# Refining a Nanobody Against a Bacterial Ferric Uptake Regulator

The target is the ferric uptake regulation protein (Fur) from Bacteria, possibly one domain of it. Fur is a repressor that switches genes in response to iron.

Target sequence: MDYHQQLIENGLSATSSRVAIYKFVHEHNTGITAEEIYVLSQKKNLKISLATTYRVLAEFENRKLVKRAVLGKSNRGIYTPASNKINLNIINTKTGKSLPYDYDEKIEELLENLLKNIDEEVLNIEVNLYK

Starting nanobody: QVQLQESGGGLVQAGGSLRLSCAASGRTFSIYFMGWFRQAPGKEREFVAAVGPSAAFTYNADSVKGRFTISRDNAKNTVSLQMNSLKPEDTAVYYCAALVNDPFLGEFEQYWGQGTQVTVSS

Predicted starting complex, target first:
């Protein structure tokens, strides 16, 4: 919804390609691959090349607008919005899709206890469980 | 490294069916998104359908939804497009495509087969 302004505020011109790709990442906030974004753009008749899709996602990652997790053996990237501070995901390596794991207070407490043993400011926690 | 070869094109009457096949060669076929695009004379190449590394996830253009089904068989290294209820506007050259992500080589490319002609007569 306010993606145009978010791009401008982060030093990027809000081209149609950038807005579309950023929107796809936010609409699929549990994770999306560059290939899925490309296919969705083609399905909607947006003429965004695969190379442009990768380049724009790299720009977003460098500007901390998105986060990239690496899928196991394929080394394929999964992108999520950078606004997610703590992410626990089950990643299906056959499909490339991630499902957020609804963690409870026990898991949250474990993660907070981990942080107590780390004498650093931690900005983000990503836990990806590959099945 | 990816080699794509389409087959199964031909002439078919409107309302008929045709099955396209794409033989892919390469050591890591199972990790590619695969798809079909088509190009009618005088038009730009357009998306038809795609399937992710798992056969469970497919994507179709709205113009072919309900009529075309993409599938893959990783054991045979093939991607297929079942085309039903064919219309004259489906007449085009159909191209198999692979979306290659190779971080060793820094390659993020789409690769194309040579195409197979589908002609739907009224």
């Amino acid at each position: 919804m306010d993606y145009h302004q978010q791009l401008i505020e982060n030093g990027l011109s809000a081209t149609s390609s950038r807005v579309a790709i950023y929107k796809f990442v936010h609409e699929h906030n549990t994770g999306i691959t560059a290939e899925e974004i490309y296919v969705l753009s083609q399905k909607k008749n947006l003429k965004i090349s695969l190379a442009t899709t990768y380049r724009v996602l790299a720009e977003f990652e460098n500007r901390k607008l998105v986060k990239r997790a690496v899928l196991g053996k394929s080394n394929r990237g999964i992108y999520t919005p950078a606004s997610n501070k703590i992410n626990l995901n089950i990643i299906n390596t056959k499909t490339g899709k991630s499902l957020p794991y609804d963690y409870d207070e026990k898991i949250e407490e474990l993660l907070e206890n981990l942080l107590k043993n780390i004498d650093e400011e931690v900005l983000n926690i990503e836990v990806n469980l590959y099945k | 490294q990816v080699q794509l070869q389409e087959s199964g094109g031909g002439l078919v009457q409107a309302g008929g069916s045709l099955r396209l096949s794409c033989a892919a060669s390469g050591r890591t076929f199972s990790i590619y998104f695969m798809g079909w695009f088509r190009q009618a004379p005088g038009k730009e190449r357009e998306f038809v359908a795609a399937v992710g590394p798992s056969a469970a996830f497919t994507y179709n253009a709205d113009s072919v939804k309900g009529r075309f089904t993409i599938s893959r068989d990783n054991a045979k290294n093939t991607v297929s497009l079942q085309m039903n209820s064919l219309k004259p506007e489906d007449t085009a050259v159909y191209y198999c495509a692979a979306l290659v992500n190779d971080p060793f080589l820094g390659e993020f490319e789409q690769y194309w087969g040579q195409g197979t002609q589908v002609t739907v007569s009224s």

Every structure and binding result described here comes from a prediction model, not from an experiment.

## The site

Residues are numbered sequentially along each chain. The starting nanobody lies over target helices carrying Glu35, Glu36, Tyr38, Val39, Gln42, Lys43, Leu50 and Tyr54, and reaches a strand and loop edge at Asn75 and Arg76. The surface is mixed: greasy patches sit between acidic glutamates and basic lysines and arginines. On the nanobody, Phe33 (CDR1) covers the target's Glu35 and Glu36, Tyr59 (CDR2) hydrogen-bonds to Glu36, Leu99 (CDR3) rests on Tyr38 and Leu50, and framework Asp62 forms a salt bridge with Lys43. Each round below makes one or two replacements in the best design so far, the incumbent.

## CDR1, CDR2 and the glutamate edge

Round 1 combines Phe33Ile in CDR1 with Phe108Thr in CDR3. The predicted effect is strongly negative, and the incumbent stays. Phe33 had covered the target's Glu35 and Glu36, while Phe108 had rested on its Tyr54. The model finds no trustworthy placement for the variant, so there are no new contacts to read. Losing two aromatic rings at once is a plausible cause, though the pair cannot be separated.

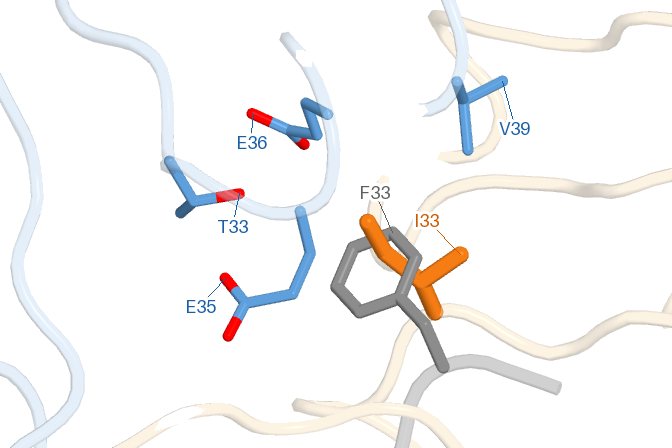
Close-up of Phe33Ile, old side chain in gray and new one in orange, with the target's Thr33, Glu35, Glu36 and Val39 in blue. Only one of the repeated predictions is pictured each time, with dashes for its possible hydrogen bonds; a bond that most other predictions lack is treated as absent in the text.

Round 2 pairs Tyr59Ile in CDR2 with Phe104Leu in CDR3. Predicted affinity rises, and this variant becomes the incumbent. Ile59 gives up the hydrogen bond to the target's Glu36 but stays against Val39 and Leu40 and adds Lys43. Leu104 makes only marginal contact with Asn75, where Phe104 had no lasting contact. Nearby, Phe57 gains Val39 and Phe108 gains Ala51. A greasy side chain probably suits the Val39 and Leu40 patch, but the two replacements share the credit.

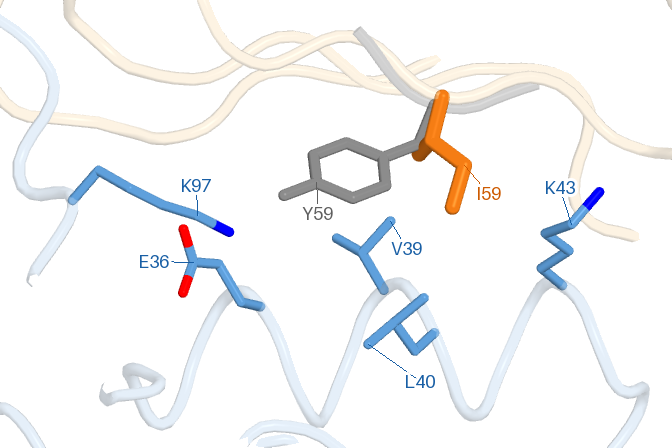
Close-up of Tyr59Ile, with the target's Glu36, Val39, Leu40, Lys43 and Lys97.

Round 3 makes a single replacement in CDR2, Pro53Trp. It is predicted to destabilize the complex severely, so the incumbent stays. Pro53 had only grazed the target's Arg76. The variant has no reliable pose, and the contacts offer no explanation for the size of the drop.

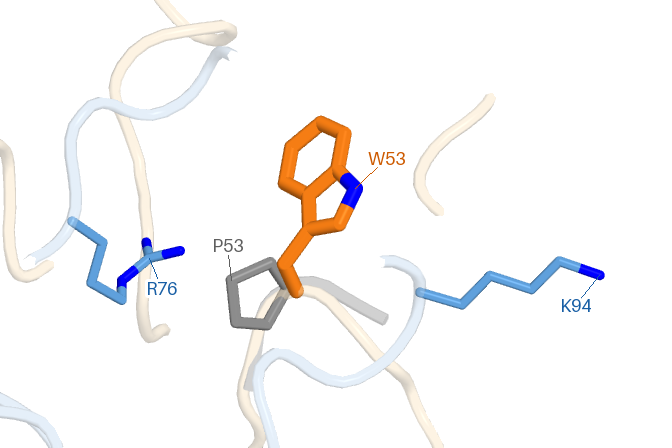
Close-up of Pro53Trp, laid onto the earlier design's pose, with the target's Arg76 and Lys94.

## The CDR3 tip and its flank

Round 4 joins Val100Asn + Leu104Asp, both in CDR3. Binding is predicted to diminish, and the incumbent is kept. Before the change, Val100 skimmed the target's Leu50 and Leu104 skimmed Asn75. No dependable pose shows what the new side chains do. Trading two greasy residues for polar or charged ones may cost some burial, but neither replacement is tested alone.

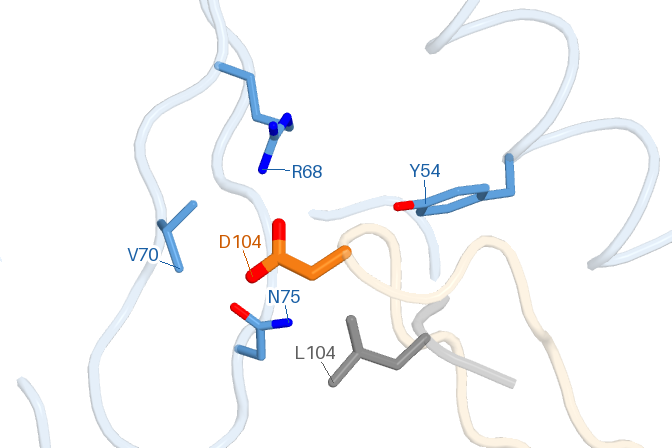
Close-up of Leu104Asp, laid onto the earlier design's pose, with the target's Tyr54, Arg68, Val70 and Asn75.

Round 5 changes Glu107Gly, also in CDR3. Predicted affinity falls, leaving the incumbent in place. Position 107 has no lasting contact with the target before or after, so any effect must be indirect. Leu99 gains the target's Leu50, while Phe108 loses Ala51. These small shifts do not clearly account for the result.

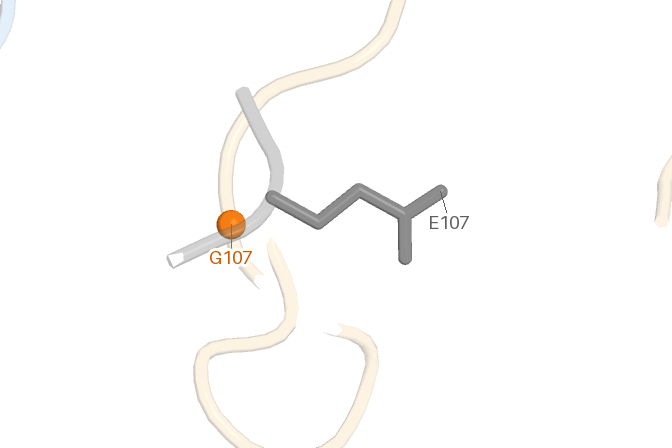
Close-up of Glu107Gly; no target residue is near enough to be drawn.

## Aromatic and greasy contacts on the helices

Round 6 brings together Phe57Tyr in CDR2 and Phe108Met in CDR3. The predicted effect is negative, and the incumbent holds. Tyr57 keeps the target's Glu36 but loses Val39. Met108 keeps Tyr54 and swaps Ala51 for Leu50. The added polarity of tyrosine may suit Val39 poorly, though methionine's share remains unknown.

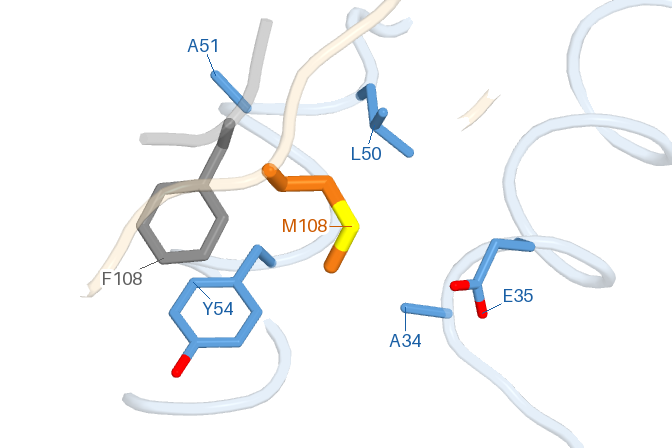
Close-up of Phe108Met, with the target's Ala34, Glu35, Leu50, Ala51 and Tyr54.

Round 7 tests Ala56Thr in CDR2 alongside Leu99Thr in CDR3. The complex is predicted to be greatly destabilized, and the incumbent remains. Ala56 had no lasting contact, whereas Leu99 lay against the target's Tyr38. With no credible pose for the variant, the likeliest reading is that threonine is too small and polar to replace leucine there. A contribution from Thr56 cannot be excluded.

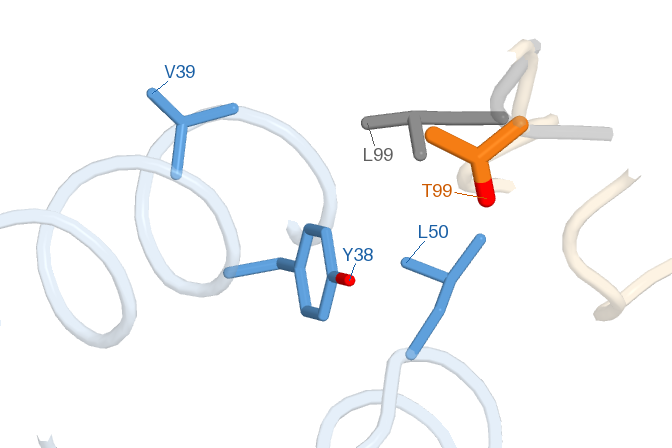
Close-up of Leu99Thr, laid onto the earlier design's pose, with the target's Tyr38, Val39 and Leu50.

Round 8 combines Phe33Glu in CDR1 with Val100Tyr in CDR3. Predicted affinity falls sharply, and the incumbent survives. Phe33 had covered the target's Glu35 and Glu36; Val100 had just reached Leu50. The variant again lacks a usable pose. A third negative charge beside two glutamates should be repelled, which probably contributes, but Tyr100 is not tested separately.

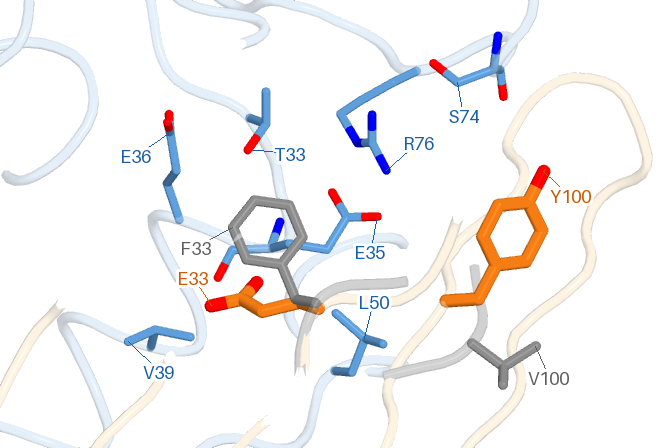
Close-up of Phe33Glu + Val100Tyr, laid onto the earlier design's pose, with the target's Thr33, Glu35, Glu36, Val39, Leu50, Ser74 and Arg76.

Round 9 places leucine at two aromatic positions, Phe57Leu + Phe108Leu. This is predicted to diminish binding by a large margin, so the incumbent does not change. Phe57 had packed against the target's Glu36 and Val39, and Phe108 against Ala51 and Tyr54. No convincing pose emerges for the variant. Leucine is greasy too, so the loss of aromatic surface is a reasonable suspect, at one position or both.

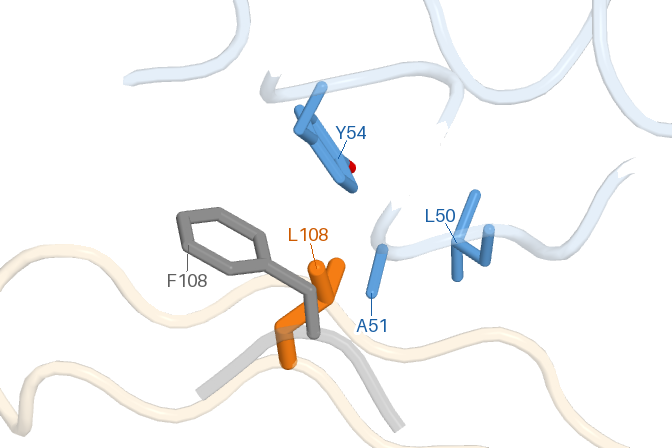
Close-up of Phe108Leu, with the target's Leu50, Ala51 and Tyr54.

## The Ser74 and Arg76 rim

Round 10 returns to Pro53Trp, now joined by Val100Arg. The pair is predicted to boost binding and becomes the incumbent. Trp53 packs against the target's Thr33, Glu35 and Arg76, and the Arg100 side chain hydrogen-bonds to the backbone of Ser74. Phe33 gains Val39, Phe37 gains Tyr38 and Leu99 gains Leu50; in exchange, Phe108 loses Tyr54 and Gln110 loses its packing on Tyr38. Since Trp53 alone fared very badly on the same parent in round 3, Arg100 appears to matter, either by itself or by making room for Trp53 to work. Arg100 alone is never tried.

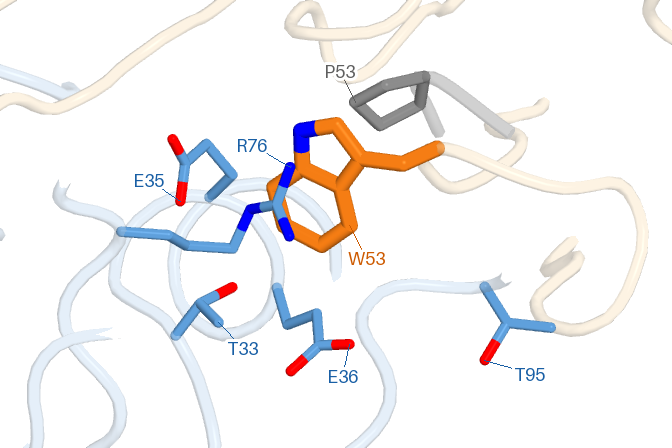
Close-up of Pro53Trp, with the target's Thr33, Glu35, Glu36, Arg76 and Thr95.

Round 11 trims CDR1 with Ile31Ala. Predicted affinity drops, and the incumbent stands. Ile31 had no lasting contact, and Ala31 only brushes the target's Arg76. The telling change is elsewhere: Arg100 loses its hydrogen bond to the Ser74 backbone. The smaller side chain may support this rim less well.

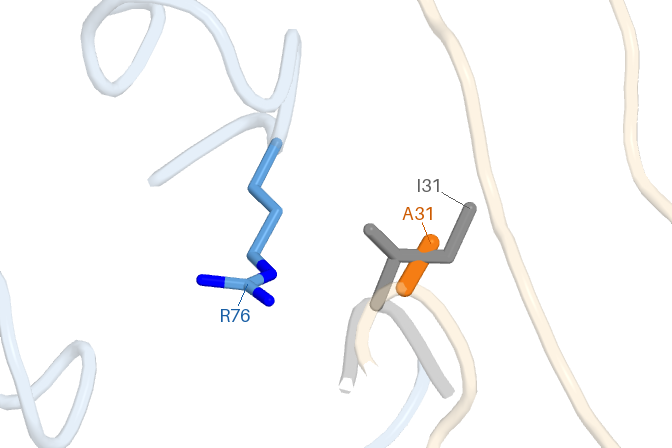
Close-up of Ile31Ala, with the target's Arg76.

## CDR3 against Glu35 and its neighbors

Round 12 makes one replacement, Asn101Thr. It is predicted to stabilize the complex, and it becomes the incumbent. Asn101 had packed on the target's Ala34 and Tyr54, with its backbone hydrogen-bonded to Glu35. Thr101 keeps all of that, adds packing on Glu35 and Leu50, and gains a side-chain hydrogen bond to Glu35. Gln110 also gains Leu50. Threonine offers both a methyl and a hydroxyl group, which probably suits this half-greasy, half-acidic spot.

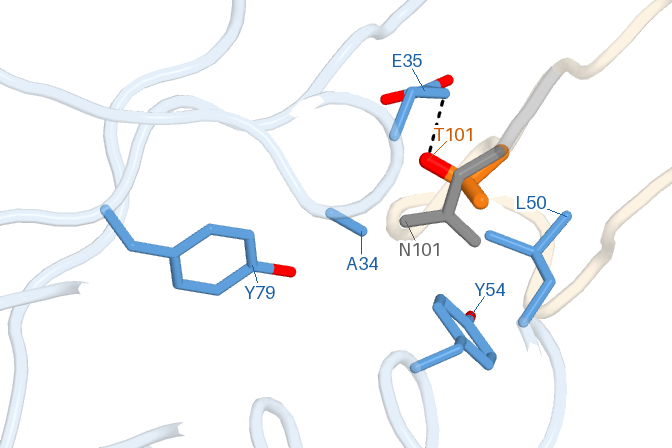
Close-up of Asn101Thr, with the target's Ala34, Glu35, Leu50, Tyr54 and Tyr79.

Round 13 trades one greasy residue for another at two positions, Phe33Met + Leu99Phe. Predicted affinity is essentially unchanged, so the incumbent is retained. Met33 keeps the same partners on the target: Glu35, Glu36 and Val39. Phe99 keeps Tyr38, gains Glu35 and Val39, and loses Leu50. Preserving greasy character at both positions may explain the near tie.

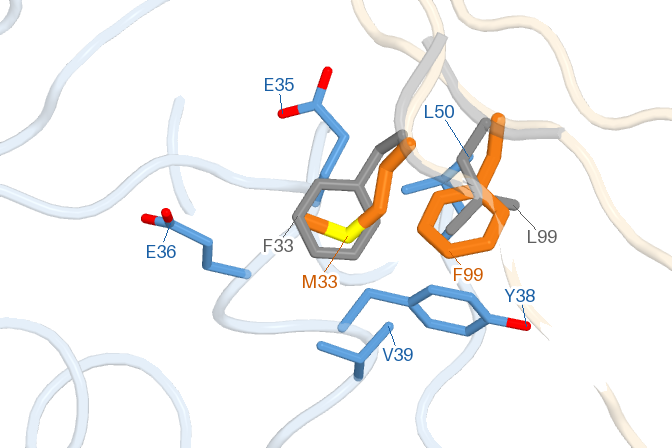
Close-up of Phe33Met + Leu99Phe, with the target's Glu35, Glu36, Tyr38, Val39 and Leu50.

Round 14 introduces Thr101Asp with Phe108Tyr. The predicted effect is heavily negative, and the incumbent stays. Asp101 keeps the backbone hydrogen bond to the target's Glu35 and the Tyr54 contact, but loses the side-chain bond and its packing on Ala34, Glu35 and Leu50. Tyr108 keeps Leu50 and Ala51 and adds Tyr54. Nearby, Asp102 loses Asn75 altogether. Negative charge facing Glu35 is the likeliest problem, though Tyr108 is not cleared.

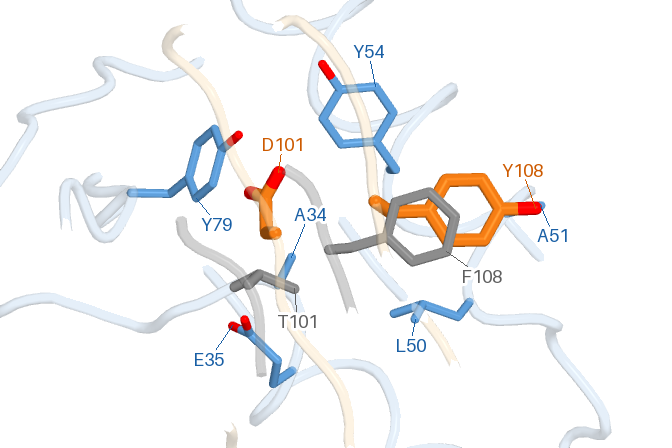
Close-up of Thr101Asp + Phe108Tyr, with the target's Ala34, Glu35, Leu50, Ala51, Tyr54 and Tyr79.

## The Arg68 to Gly77 strand edge

Round 15 enlarges two CDR3 neighbors, Asp102Tyr + Pro103Phe. The complex is predicted to be much less stable, and the incumbent is unchanged. Tyr102 gives up the hydrogen bond and packing on the target's Asn75, and merely skims Tyr54. Phe103 keeps Arg68 and Gly77, adds Val70, Asn75 and Arg76, and gains a backbone hydrogen bond to Arg68. Meanwhile Thr101 loses Ala34 and Leu50, and Leu104 loses Val70. The extra bulk probably disturbs its neighbors, costing more than the new contacts return.

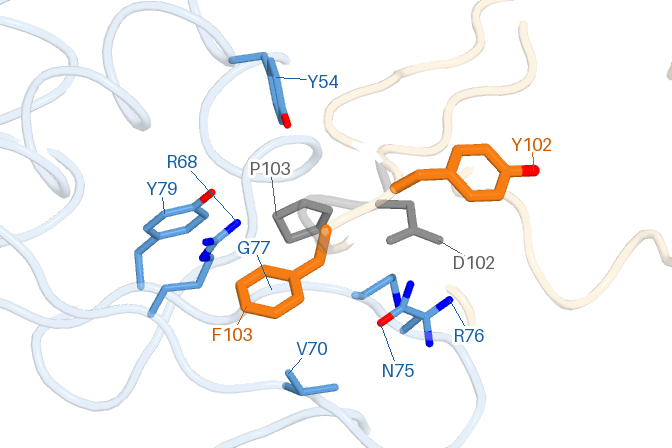
Close-up of Asp102Tyr + Pro103Phe, with the target's Tyr54, Arg68, Val70, Asn75, Arg76, Gly77 and Tyr79.

## The best design

The best design is the one from round 12. It carries Pro53Trp, Tyr59Ile, Val100Arg, Asn101Thr and Phe104Leu, and its predicted affinity is far above the starting nanobody's.

Final nanobody: QVQLQESGGGLVQAGGSLRLSCAASGRTFSIYFMGWFRQAPGKEREFVAAVGWSAAFTINADSVKGRFTISRDNAKNTVSLQMNSLKPEDTAVYYCAALRTDPLLGEFEQYWGQGTQVTVSS

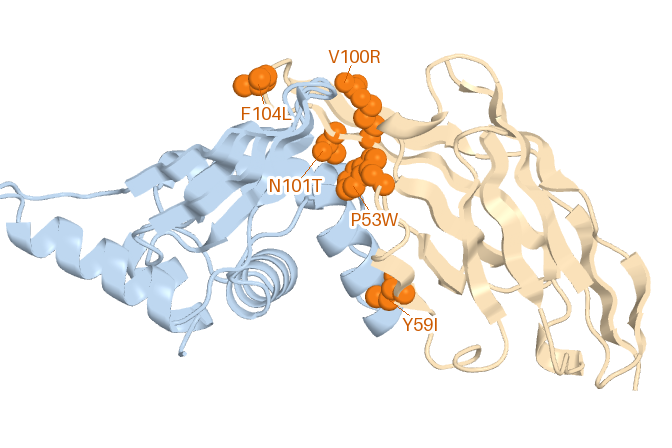
The whole final complex, target in pale blue and nanobody in pale orange, with side chains that differ from the start as orange spheres.

## What this target wants from a binder

The predictions favor a greasy side chain at nanobody position 33, over the target's Glu35, Glu36 and Val39. Phenylalanine and methionine look interchangeable there, while glutamate does badly in a paired test. Position 99 favors leucine or phenylalanine against Tyr38; threonine appears too small and polar, again in a pair.

Position 101 gives the clearest lesson, because threonine improves on asparagine by itself. A small side chain that is part greasy and part hydrogen-bonding suits Glu35, Ala34, Leu50 and Tyr54, whereas added negative charge is best avoided. Phenylalanine is the safest choice at 57 and 108, since every variant containing a substitute there scores lower, though always alongside a second change.

At the rim, Trp53 and Arg100 are favored together, and Trp53 without Arg100 is not. Ile31 is worth keeping, as is Asp102 with its hydrogen bond to Asn75. Isoleucine at 59 and leucine at 104 are supported only as a pair. Finally, new contacts do not guarantee a gain: bulk that displaces well-placed neighbors can be predicted to cost more than it adds.